Engineer: I'm starting from a 90-residue minibinder against dUTPase from Jeotgalibacillus, an enzyme that breaks down dUTP and so helps keep uracil out of DNA. The chain shown may be only one domain of it. Here are the two sequences.
Target: MLNWEELYHMQYELDSFIEKENNLSGKDLLREKLLALSVEAGELANETRCFKFWSRKGPSEKSVILEEYVDGIHFLLSIGLEKDFRFSDSAAEEGSQSLTDLFIAYNTSISEFERDQTKDHYIQMWRVYLAIGEKLSFSAQDTIEAYIQKNKVNVERQKNEY
Starting binder: GEKKRIKKLRKKFKGLSYKELEKILEELKDKRYELMLALIDIYEAMFRNDGGDEALQIELKAMQAMVKKQLREVDLEIFVVEELMEEAAQ

Co-folded model of the target and the binder:
């Protein structure tokens, strides 16, 4: 079970640190984060290869896919902080859809939130995204561990930027 | 509150040259970086202990609060030093 309150607290500290390191404090970055979320959705789908009906290649290694998955978690948490929305519901979308259908639903949910930025549309992005994670068989523990490691990498990158 | 703290910090760094302030800024940013990594480690420990040892969880929350307080202080110090550097460059 995820401790959503502490996830948002950690993401707040990371966002604050990155913004201060880059002189972005007080800037509205919602549109940039939404574009980043869409890009990460495509990158995740690429690593699963779920839509590549013309290829016999299997998906990337599970750890590579998980790394892309947590990038989306980062932006979903950050978008929530930007809008002061919080997800805490553990219920995912129904698990009968194909991975391809879930990605299409996810893309739709991102577009709906961009057009009409309500809490319900924010929650829907999370519900579909968690359903993708469940379809990929990612445990909450593995996801949290990967998220934390990615945050360490992000902080280290700030030290090395010019 | 914060305005009073900023005033005290401006007094602390008063009279320093641009070059002296630049060195202090570098040291403060290094400290912020180390505090941020420490905070992430504390969060990691808290997630791993979730539903476990309650006494440990209380201790970890106390450490979290302490590191957050230090981060807020370093942020204020950086803000003041950057303001003073801008003034010295004019």
């Amino acid at each position: 079970m995820l401790n959503w309150e502490e996830l948002y607290h950690m993401q707040y500290e990371l966002d604050s640190f990155i913004e201060k390191e880059n002189n972005l404090s007080g800037k509205d970055l919602l549109r940039e984060k939404l574009l980043a979320l869409s890009v990460e959705a495509g990158e995740l789908a690429n690593e699963t290869r779920c839509f590549k009906f013309w290829s016999r290649k299997g998906p990337s290694e599970k750890s590579v896919i998980l790394e892309e998955y947590v990038d989306g978690i980062h932006f979903l948490l950050s978008i929530g902080l930007e809008k002061d929305f919080r997800f805490s519901d553990s219920a995912a979308e129904e698990g009968s859809q194909s991975l391809t259908d879930l990605f299409i639903a996810y893309n739709t949910s991102i577009s709906e939130f961009e057009r009409d930025q309500t809490k319900d549309h924010y929650i829907q992005m999370w519900r579909v995204y968690l359903a993708i994670g469940e379809k990929l068989s990612f445990s909450a523990q593995d996801t949290i561990e990967a998220y934390i490691q990615k945050n360490k990498v992000n902080v280290e990158r700030q030290k090395n930027e010019y | 509150g914060e305005k009073k703290r900023i005033k005290k910090l401006r007094k602390k760094f008063k009279g320093l040259s641009y070059k002296e302030l630049e060195k202090i800024l570098e040291e403060l940013k290094d400290k912020r970086y180390e505090l941020m990594l420490a905070l992430i480690d504390i969060y990691e420990a808290m997630f791993r202990n979730d539903g476990g040892d309650e006494a440990l969880q209380i201790e970890l929350k106390a450490m979290q609060a302490m590191v957050k307080k230090q981060l807020r202080e370093v942020d204020l110090e950086i803000f003041v030093v950057e303001e003073l550097m801008e003034e010295a460059a004019q």
How does the starting design sit?

Analyst: One caution first: everything here about structure and binding is computed, and nothing has been measured at the bench. In the model, the binder's helix 2 does most of the work, lying against two stretches of the target, residues 6 to 21 and 144 to 159. The binder's M36, I40 and F47 supply greasy contact. M36 meets the target's E13, L14, F17 and V155, I40 meets N151, K152 and V155, and F47 meets E6, L7, I144 and I148. Around them are charged pairs: binder D30 with target K159, R32 with E21, and D41 and E44 with K152. Helix 3 adds R72 against target E13 and D75 against target K20. This is the first current lead.

Engineer: The first step makes two edits on helix 2, D to N at position 30 and I to N at position 40. Would that variant bind the target weaker than the current lead, or stronger?

Analyst: Much weaker, most likely, so the lead stays as it is. D30 pairs with the target's K159, and I40 packs against N151, K152 and V155. With both edits in, the model settles on no reliable placement, so there are no new contacts to read. A likely reason is that one edit removes a charge facing a lysine while the other puts a polar side chain where a greasy one sat. The step can't separate them.

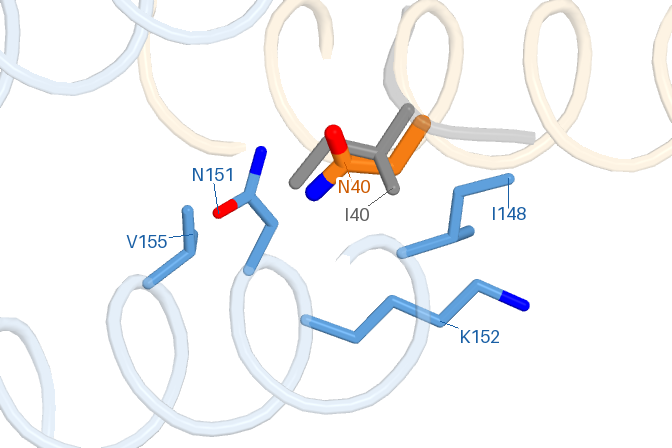
Close-up of I to N at position 40, old side chain gray and new one orange, with the target's I148, N151, K152 and V155 in blue. The close-ups each come from a single predicted structure, whose polar contacts are dashed; the text goes by what most predictions agree on, which may be fewer bonds.

Engineer: Next, two edits on helix 3: K to N at position 68 and D to Y at position 75. Is the binder improved?

Analyst: It appears not; predicted binding worsens by a wide margin, and the lead is unchanged. K68 packs against the target's E13, and N68 hardly reaches it. D75 both packs on and forms a salt bridge with the target's K20; Y75 keeps the packing only. An uncharged ring can't replace a negative charge beside a lysine, which probably contributes. Contacts elsewhere go too, including D30 with target K159 and Q64 with target E6.

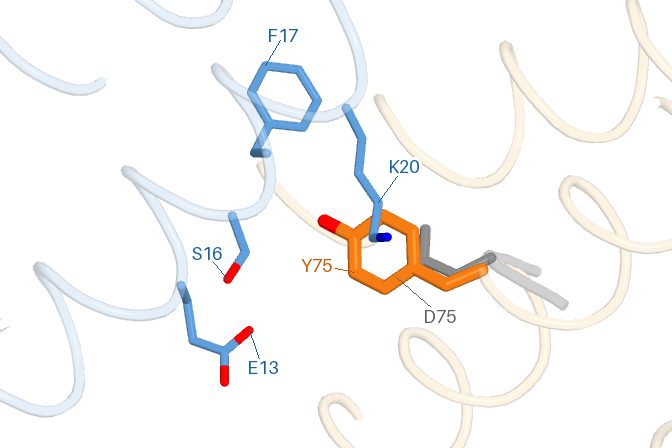
Close-up of D to Y at position 75, with the target's E13, S16, F17 and K20.

Engineer: Now I to Q at position 40 on helix 2, together with K to H at position 68 on helix 3. Which way does affinity shift?

Analyst: Downward, and sharply, by the prediction; neither edit is kept. Q40 still touches the target's K152 but loses N151 and V155. H68 trades packing on the target's E13 for a hydrogen bond to it. The likelier weak point is position 40, where a polar side chain replaces a greasy one, though the paired edits leave that unproven.

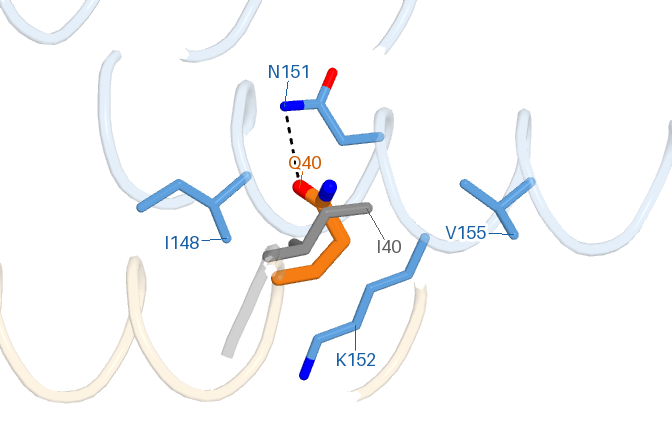
Close-up of I to Q at position 40, with the target's I148, N151, K152 and V155.

Engineer: The next step has F to Y at position 47, near the end of helix 2, and D to G at position 50 in the loop that follows. How do you rate it?

Analyst: Harmful, most likely, though the predicted drop is smaller than in the steps so far. The lead stands. F47 packs on the target's E6, L7, I144 and I148; Y47 holds on to I144 alone. D50 only grazes the target's M1 and N3, and G50 has no lasting contact. Tyrosine keeps the ring but adds a polar hydroxyl, which may suit this greasy spot less well. A new salt bridge from binder R48 to target E145 doesn't make up the difference.

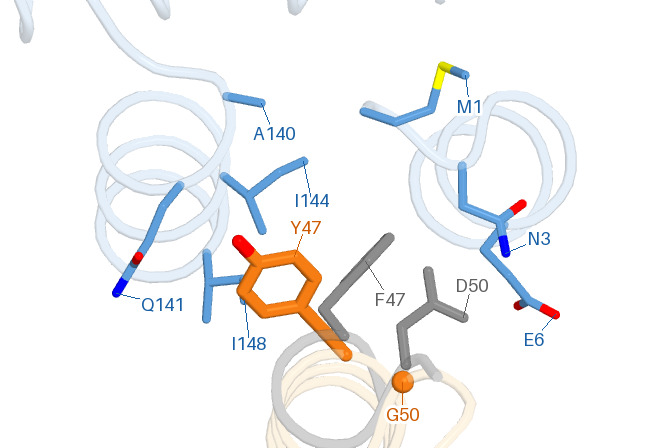
Close-up of F to Y at position 47 and D to G at position 50, with the target's M1, N3, E6, A140, Q141, I144 and I148.

Engineer: Two methionines on helix 2 change next: M to A at position 36 and M to Q at position 46. Weaker or stronger than the current lead?

Analyst: Much weaker, most likely, so both methionines stay. M36 reaches the target's E13, L14, F17 and V155, while M46 touches E6. The variant has no dependable modelled placement, so its own contacts can't be compared. Alanine is far shorter than methionine and probably leaves much of that greasy surface uncovered, but M46Q may share the blame.

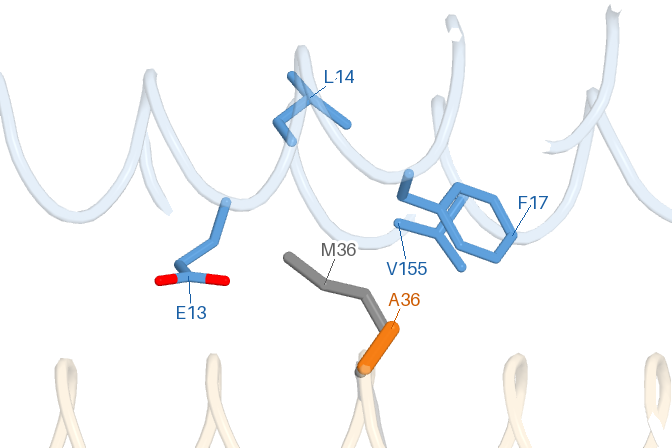
Close-up of M to A at position 36, with the target's E13, L14, F17 and V155.

Engineer: Staying on helix 2, Y to N at position 43 and E to Y at position 44. Does this improve the binder?

Analyst: It appears not; the predicted loss is large, and the lead carries on unedited. Y43 packs on the target's E6, H9 and M10, and N43 keeps only M10. E44 packs on the target's I148, hydrogen-bonds to Q149 and forms a salt bridge with K152; Y44 keeps just the I148 packing. One edit gives up an aromatic ring and the other a negative charge beside a lysine, so either could plausibly hurt.

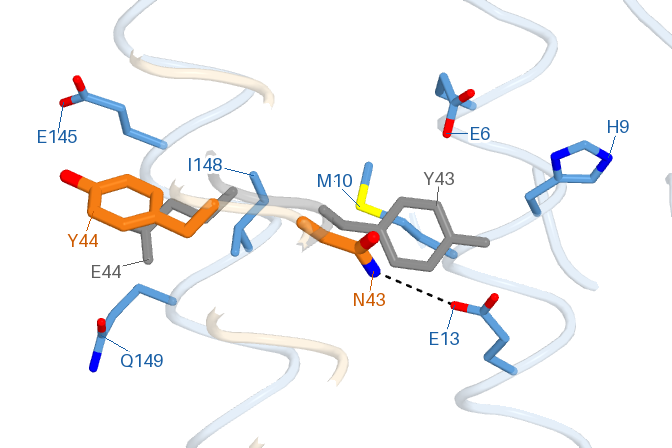
Close-up of Y to N at position 43 and E to Y at position 44, with the target's E6, H9, M10, E13, E145, I148 and Q149.

Engineer: The same two positions again, with closer replacements: Y to F at position 43 and E to Q at position 44. Which direction does affinity move?

Analyst: Downward, and again by a lot, on the predictions. The lead keeps Y43 and E44. The model finds no trustworthy placement for this variant. Glutamine is similar in size to glutamate but uncharged, so losing the pairing with the target's K152 is a reasonable suspect. Phenylalanine keeps the ring, and the lead's packing contacts at position 43 don't show why the missing hydroxyl would matter.

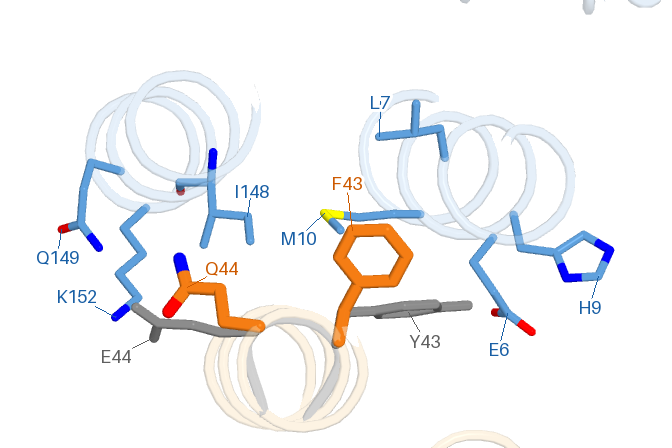
Close-up of Y to F at position 43 and E to Q at position 44, the variant laid onto the earlier design's pose, with the target's E6, L7, H9, M10, I148, Q149 and K152.

Engineer: Back up helix 2 for R to Q at position 32 and M to E at position 36. Your rating?

Analyst: Strongly harmful, most likely, and not carried forward. Q32 still packs on the target's F17 but loses the salt bridge that R32 makes with E21. E36 also keeps F17, losing E13, L14 and V155. Glutamate puts a negative charge on a greasy patch that also borders the target's own E13, a poor match on both counts. Binder K29 picks up a salt bridge to target E21, yet the predicted result is still far worse.

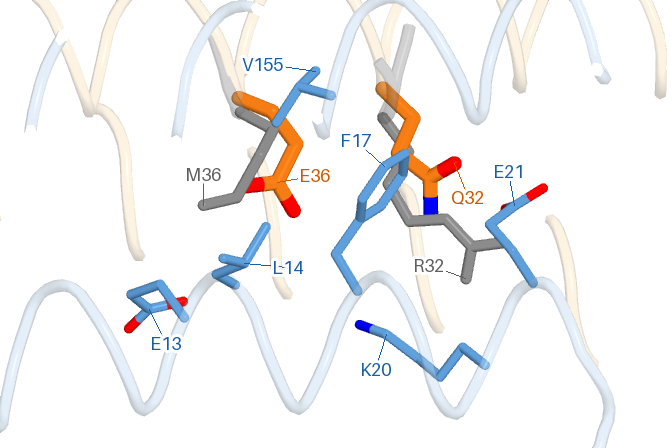
Close-up of R to Q at position 32 and M to E at position 36, with the target's E13, L14, F17, K20, E21 and V155.

Engineer: Next, D to S at position 30 and E to M at position 44, both on helix 2. Weaker or stronger?

Analyst: Much weaker, most likely; the lead holds. The binder is placed differently here, so this isn't a simple swap of contacts. S30 has no steady partner, where D30 paired with the target's K159. M44 packs on the target's I73, away from the I148, Q149 and K152 that E44 engages. Both edits remove a negative charge that faces a lysine, which may help explain why the original placement isn't kept.

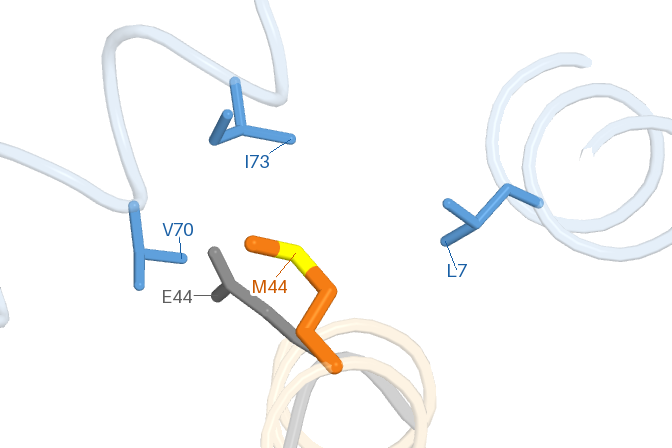
Close-up of E to M at position 44, the old binder laid onto the new pose, with the target's L7, V70 and I73.

Engineer: Then R to K at position 32 with M to R at position 36. Is this an improvement?

Analyst: It appears not; predicted binding falls far below the lead, which keeps R32 and M36. No confident placement comes out, so the new contacts are unknown. Lysine preserves the positive charge that faces the target's E21, so the larger change in character is at position 36, where a charged side chain replaces a greasy one against L14, F17 and V155. That makes M36R the likelier problem, not a proven one.

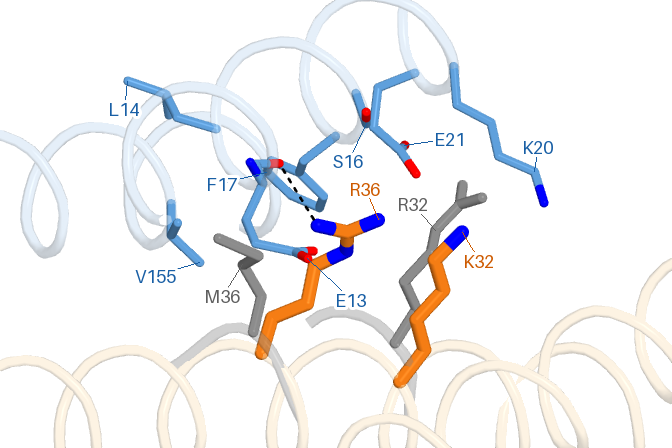
Close-up of R to K at position 32 and M to R at position 36, with the target's E13, L14, S16, F17, K20, E21 and V155.

Engineer: Now K to R at position 29 on helix 2 and K to I at position 68 on helix 3. Where does affinity go?

Analyst: Upward; the prediction is plainly better, and both edits join the current lead. K29 has no steady contact in the earlier lead, whereas R29 forms a salt bridge with the target's E21 and packs on Y162. I68 still packs on the target's E13, as K68 did. The new pairing of opposite charges at position 29 is a plausible source of the gain, but the edits arrive together and can't be ranked. The salt bridge between D30 and target K159 disappears, so the gain doesn't depend on it.

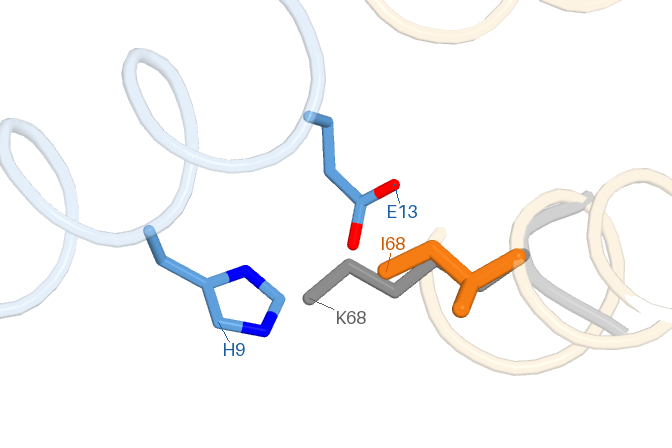
Close-up of K to I at position 68, with the target's H9 and E13.

Engineer: On that new lead, I to E at position 40 and D to Y at position 50. How does it rate?

Analyst: Harmful, most likely, and severely so; the lead stays with I40 and D50. E40 gains a hydrogen bond to the target's N151 and still packs on N151 and K152, but it loses V155. Y50 barely meets the target's M1, much as D50 did. A charged side chain is a poor stand-in for isoleucine beside a valine, which probably outweighs the new hydrogen bond. Other contacts slip as well, among them R29 on target Y162.

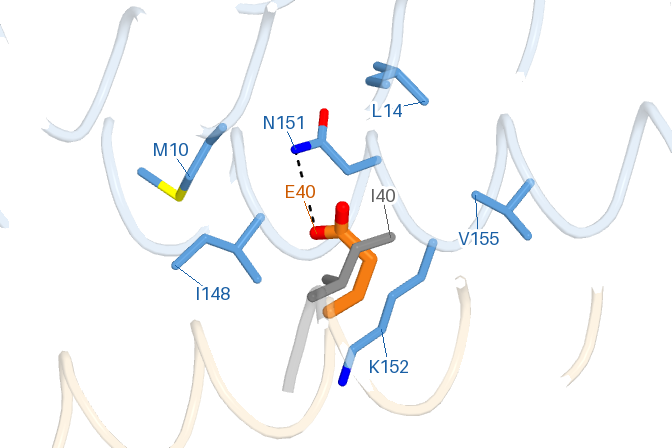
Close-up of I to E at position 40, with the target's M10, L14, I148, N151, K152 and V155.

Engineer: Two positions I haven't asked about: K to Q at position 3 on helix 1 and E to K at position 54 on helix 3. Weaker than the lead, or stronger?

Analyst: Probably neither; the two come out roughly equal, and the edits aren't adopted. Neither position has a steady contact with the target before or after. Changing polar or charged side chains that don't touch the target would be expected to do little to the interface.

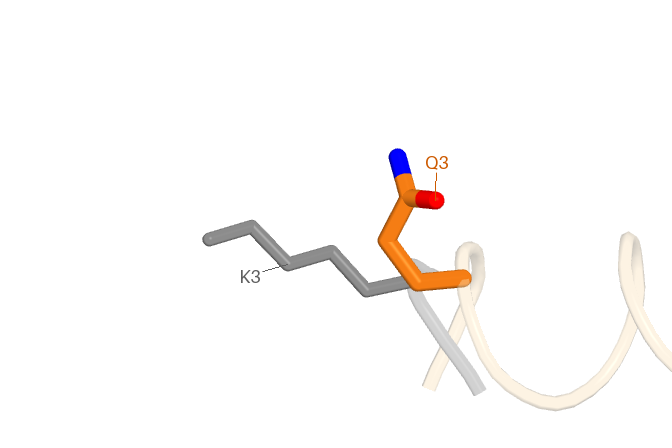
Close-up of K to Q at position 3, with no target residue near enough to be drawn.

Engineer: Next, F to I at position 47 on helix 2 and L to R at position 71 on helix 3. Is the binder better for it?

Analyst: It appears not; predicted binding is far worse, and F47 and L71 remain. In the current lead, F47 packs on the target's E6, L7, M10, I144 and I148, but I47 keeps only E6 and I144. R71 gains a salt bridge and a backbone hydrogen bond, both to target E13. Isoleucine is greasy but smaller and has no ring, so it probably fills the site less well, and the added charge pairing doesn't rescue the design. Binder Y33 also shifts its contacts.

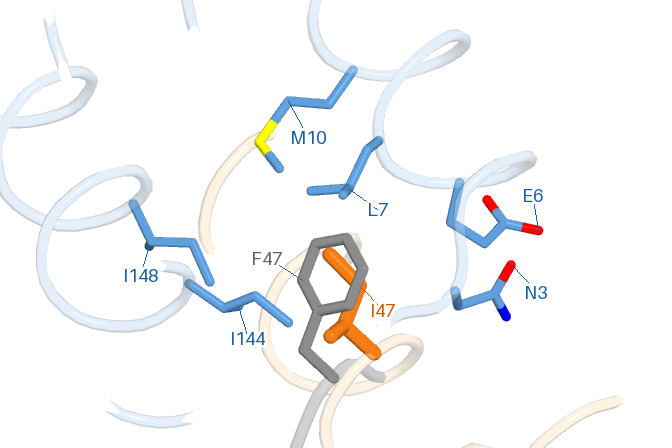
Close-up of F to I at position 47, with the target's N3, E6, L7, M10, I144 and I148.

Engineer: On helix 2, R to Q at position 29 and M to Q at position 36. Which way?

Analyst: Steeply downward, according to the prediction, so R29 and M36 are kept. Q29 has no steady contact, losing both the salt bridge to the target's E21 and the packing on Y162. Q36 still packs on the target's F17 and V155 and hydrogen-bonds to the backbone of E13. Losing a charge pair at 29 and greasy character at 36 are both believable causes, and this step doesn't separate them.

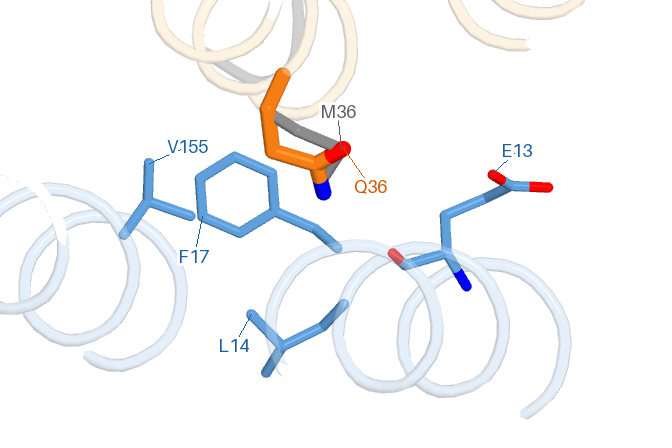
Close-up of M to Q at position 36, with the target's E13, L14, F17 and V155.

Engineer: Now I to V at position 40 and Y to R at position 43. Your rating?

Analyst: Harmful, most likely, by a large margin; the lead is untouched. The model gives no reliable placement to inspect. Valine is only a little smaller than isoleucine and just as greasy, while arginine swaps a ring for a positive charge where Y43 packs on the target's H9 and M10. The second change is the more drastic, so it is the stronger suspect, without being isolated.

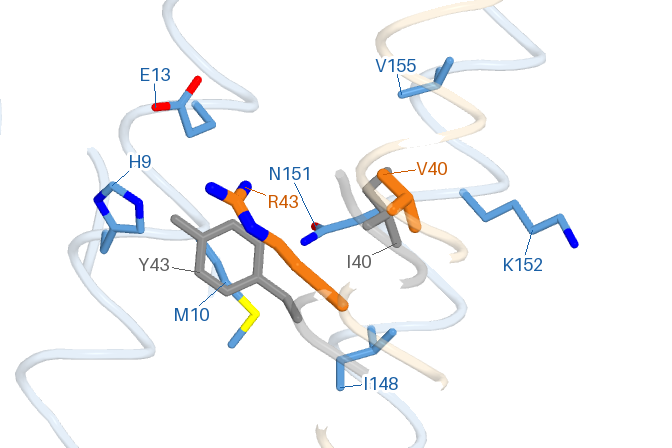
Close-up of I to V at position 40 and Y to R at position 43, with the target's H9, M10, E13, I148, N151, K152 and V155.

Engineer: Y to A at position 33 on helix 2, with Q to R at position 64 on helix 3. Weaker or stronger?

Analyst: Stronger, most likely, by a plain margin, and both edits enter the current lead. Y33 packs on the target's V155, E156 and K159; A33 packs on F17 and K159. Q64 hydrogen-bonds to the target's E6, and R64 forms a salt bridge with it. The positive charge facing that glutamate is a sensible candidate for the gain, but how much comes from A33 is unclear.

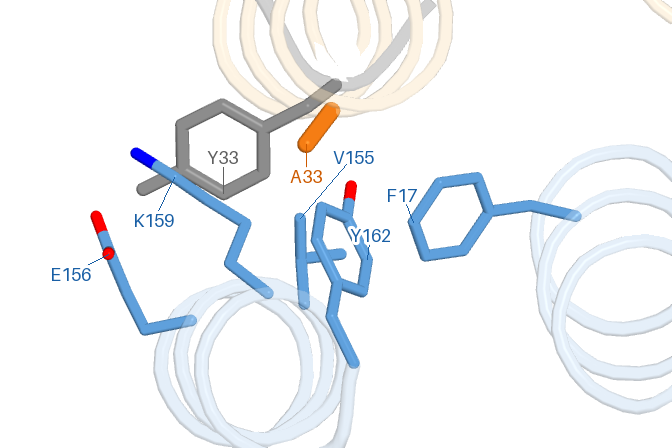
Close-up of Y to A at position 33, with the target's F17, V155, E156, K159 and Y162.

Engineer: With those in place, D to T at position 30 on helix 2 and D to N at position 50 in the loop. Does that improve it?

Analyst: It appears not; nothing much changes in the prediction, and the lead keeps both aspartates. D30 has no steady contact in this lead, and T30 packs on the target's K159. N50 hydrogen-bonds to the backbone of the target's M1, where D50 only brushed M1 and N3. These gains look too minor, or too well offset, to shift the total.

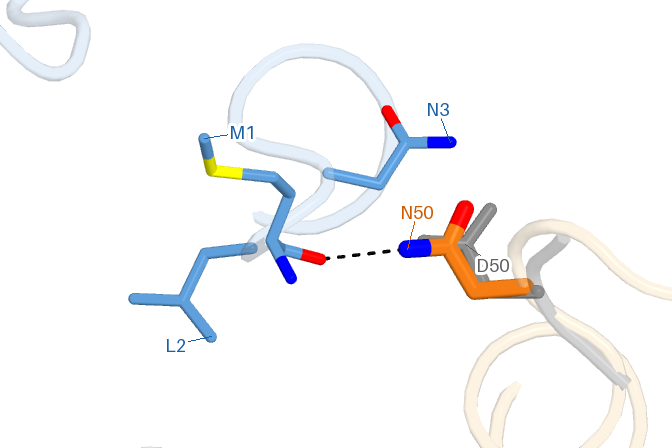
Close-up of D to N at position 50, with the target's M1, L2 and N3.

Engineer: That closes the series. Which design comes out on top?

Analyst: The one carrying K29R, Y33A, Q64R and K68I. It is predicted to bind better than the starting design, with a confident modelled interface.
Final binder: GEKKRIKKLRKKFKGLSYKELEKILEELRDKRAELMLALIDIYEAMFRNDGGDEALQIELKAMRAMVIKQLREVDLEIFVVEELMEEAAQ

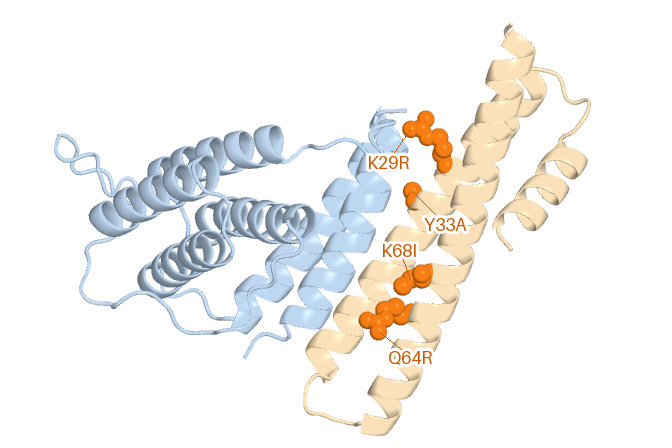
The whole final complex, target pale blue and binder pale orange, with the side chains that differ from the start as orange spheres.

Engineer: So what does this target want from a binder?

Analyst: The predictions favor a greasy core along helix 2. Position 36 wants methionine: alanine, glutamate, arginine and glutamine all appear in steps that fall far behind. Position 40 favors isoleucine over polar or charged side chains, while valine was tried only alongside Y43R, so it remains open. Position 47 favors phenylalanine, with tyrosine and isoleucine both in losing steps. Y43 is also best left alone, though its edits always came with others.

Around that core, charges should oppose the target's. E44 suits the target's K152, and every step that removes its charge does badly. D75 is a good match for the target's K20. Arginines at 29 and 32 face the target's E21, R64 faces E6, and R72 faces E13, although R72 was never varied and the evidence at 32 is tangled with changes at 36. Position 68 does well with isoleucine and position 33 with alanine, each as part of a paired gain.

What to avoid is polarity or charge in the greasy core, and the loss of a charge that faces an opposite one. D30 is a caution against treating every salt bridge as essential: the lead improves even as that one disappears. Positions 3 and 54, away from the target, offer little leverage on the interface. Since most edits came in pairs, these are leanings to test one at a time, not settled rules.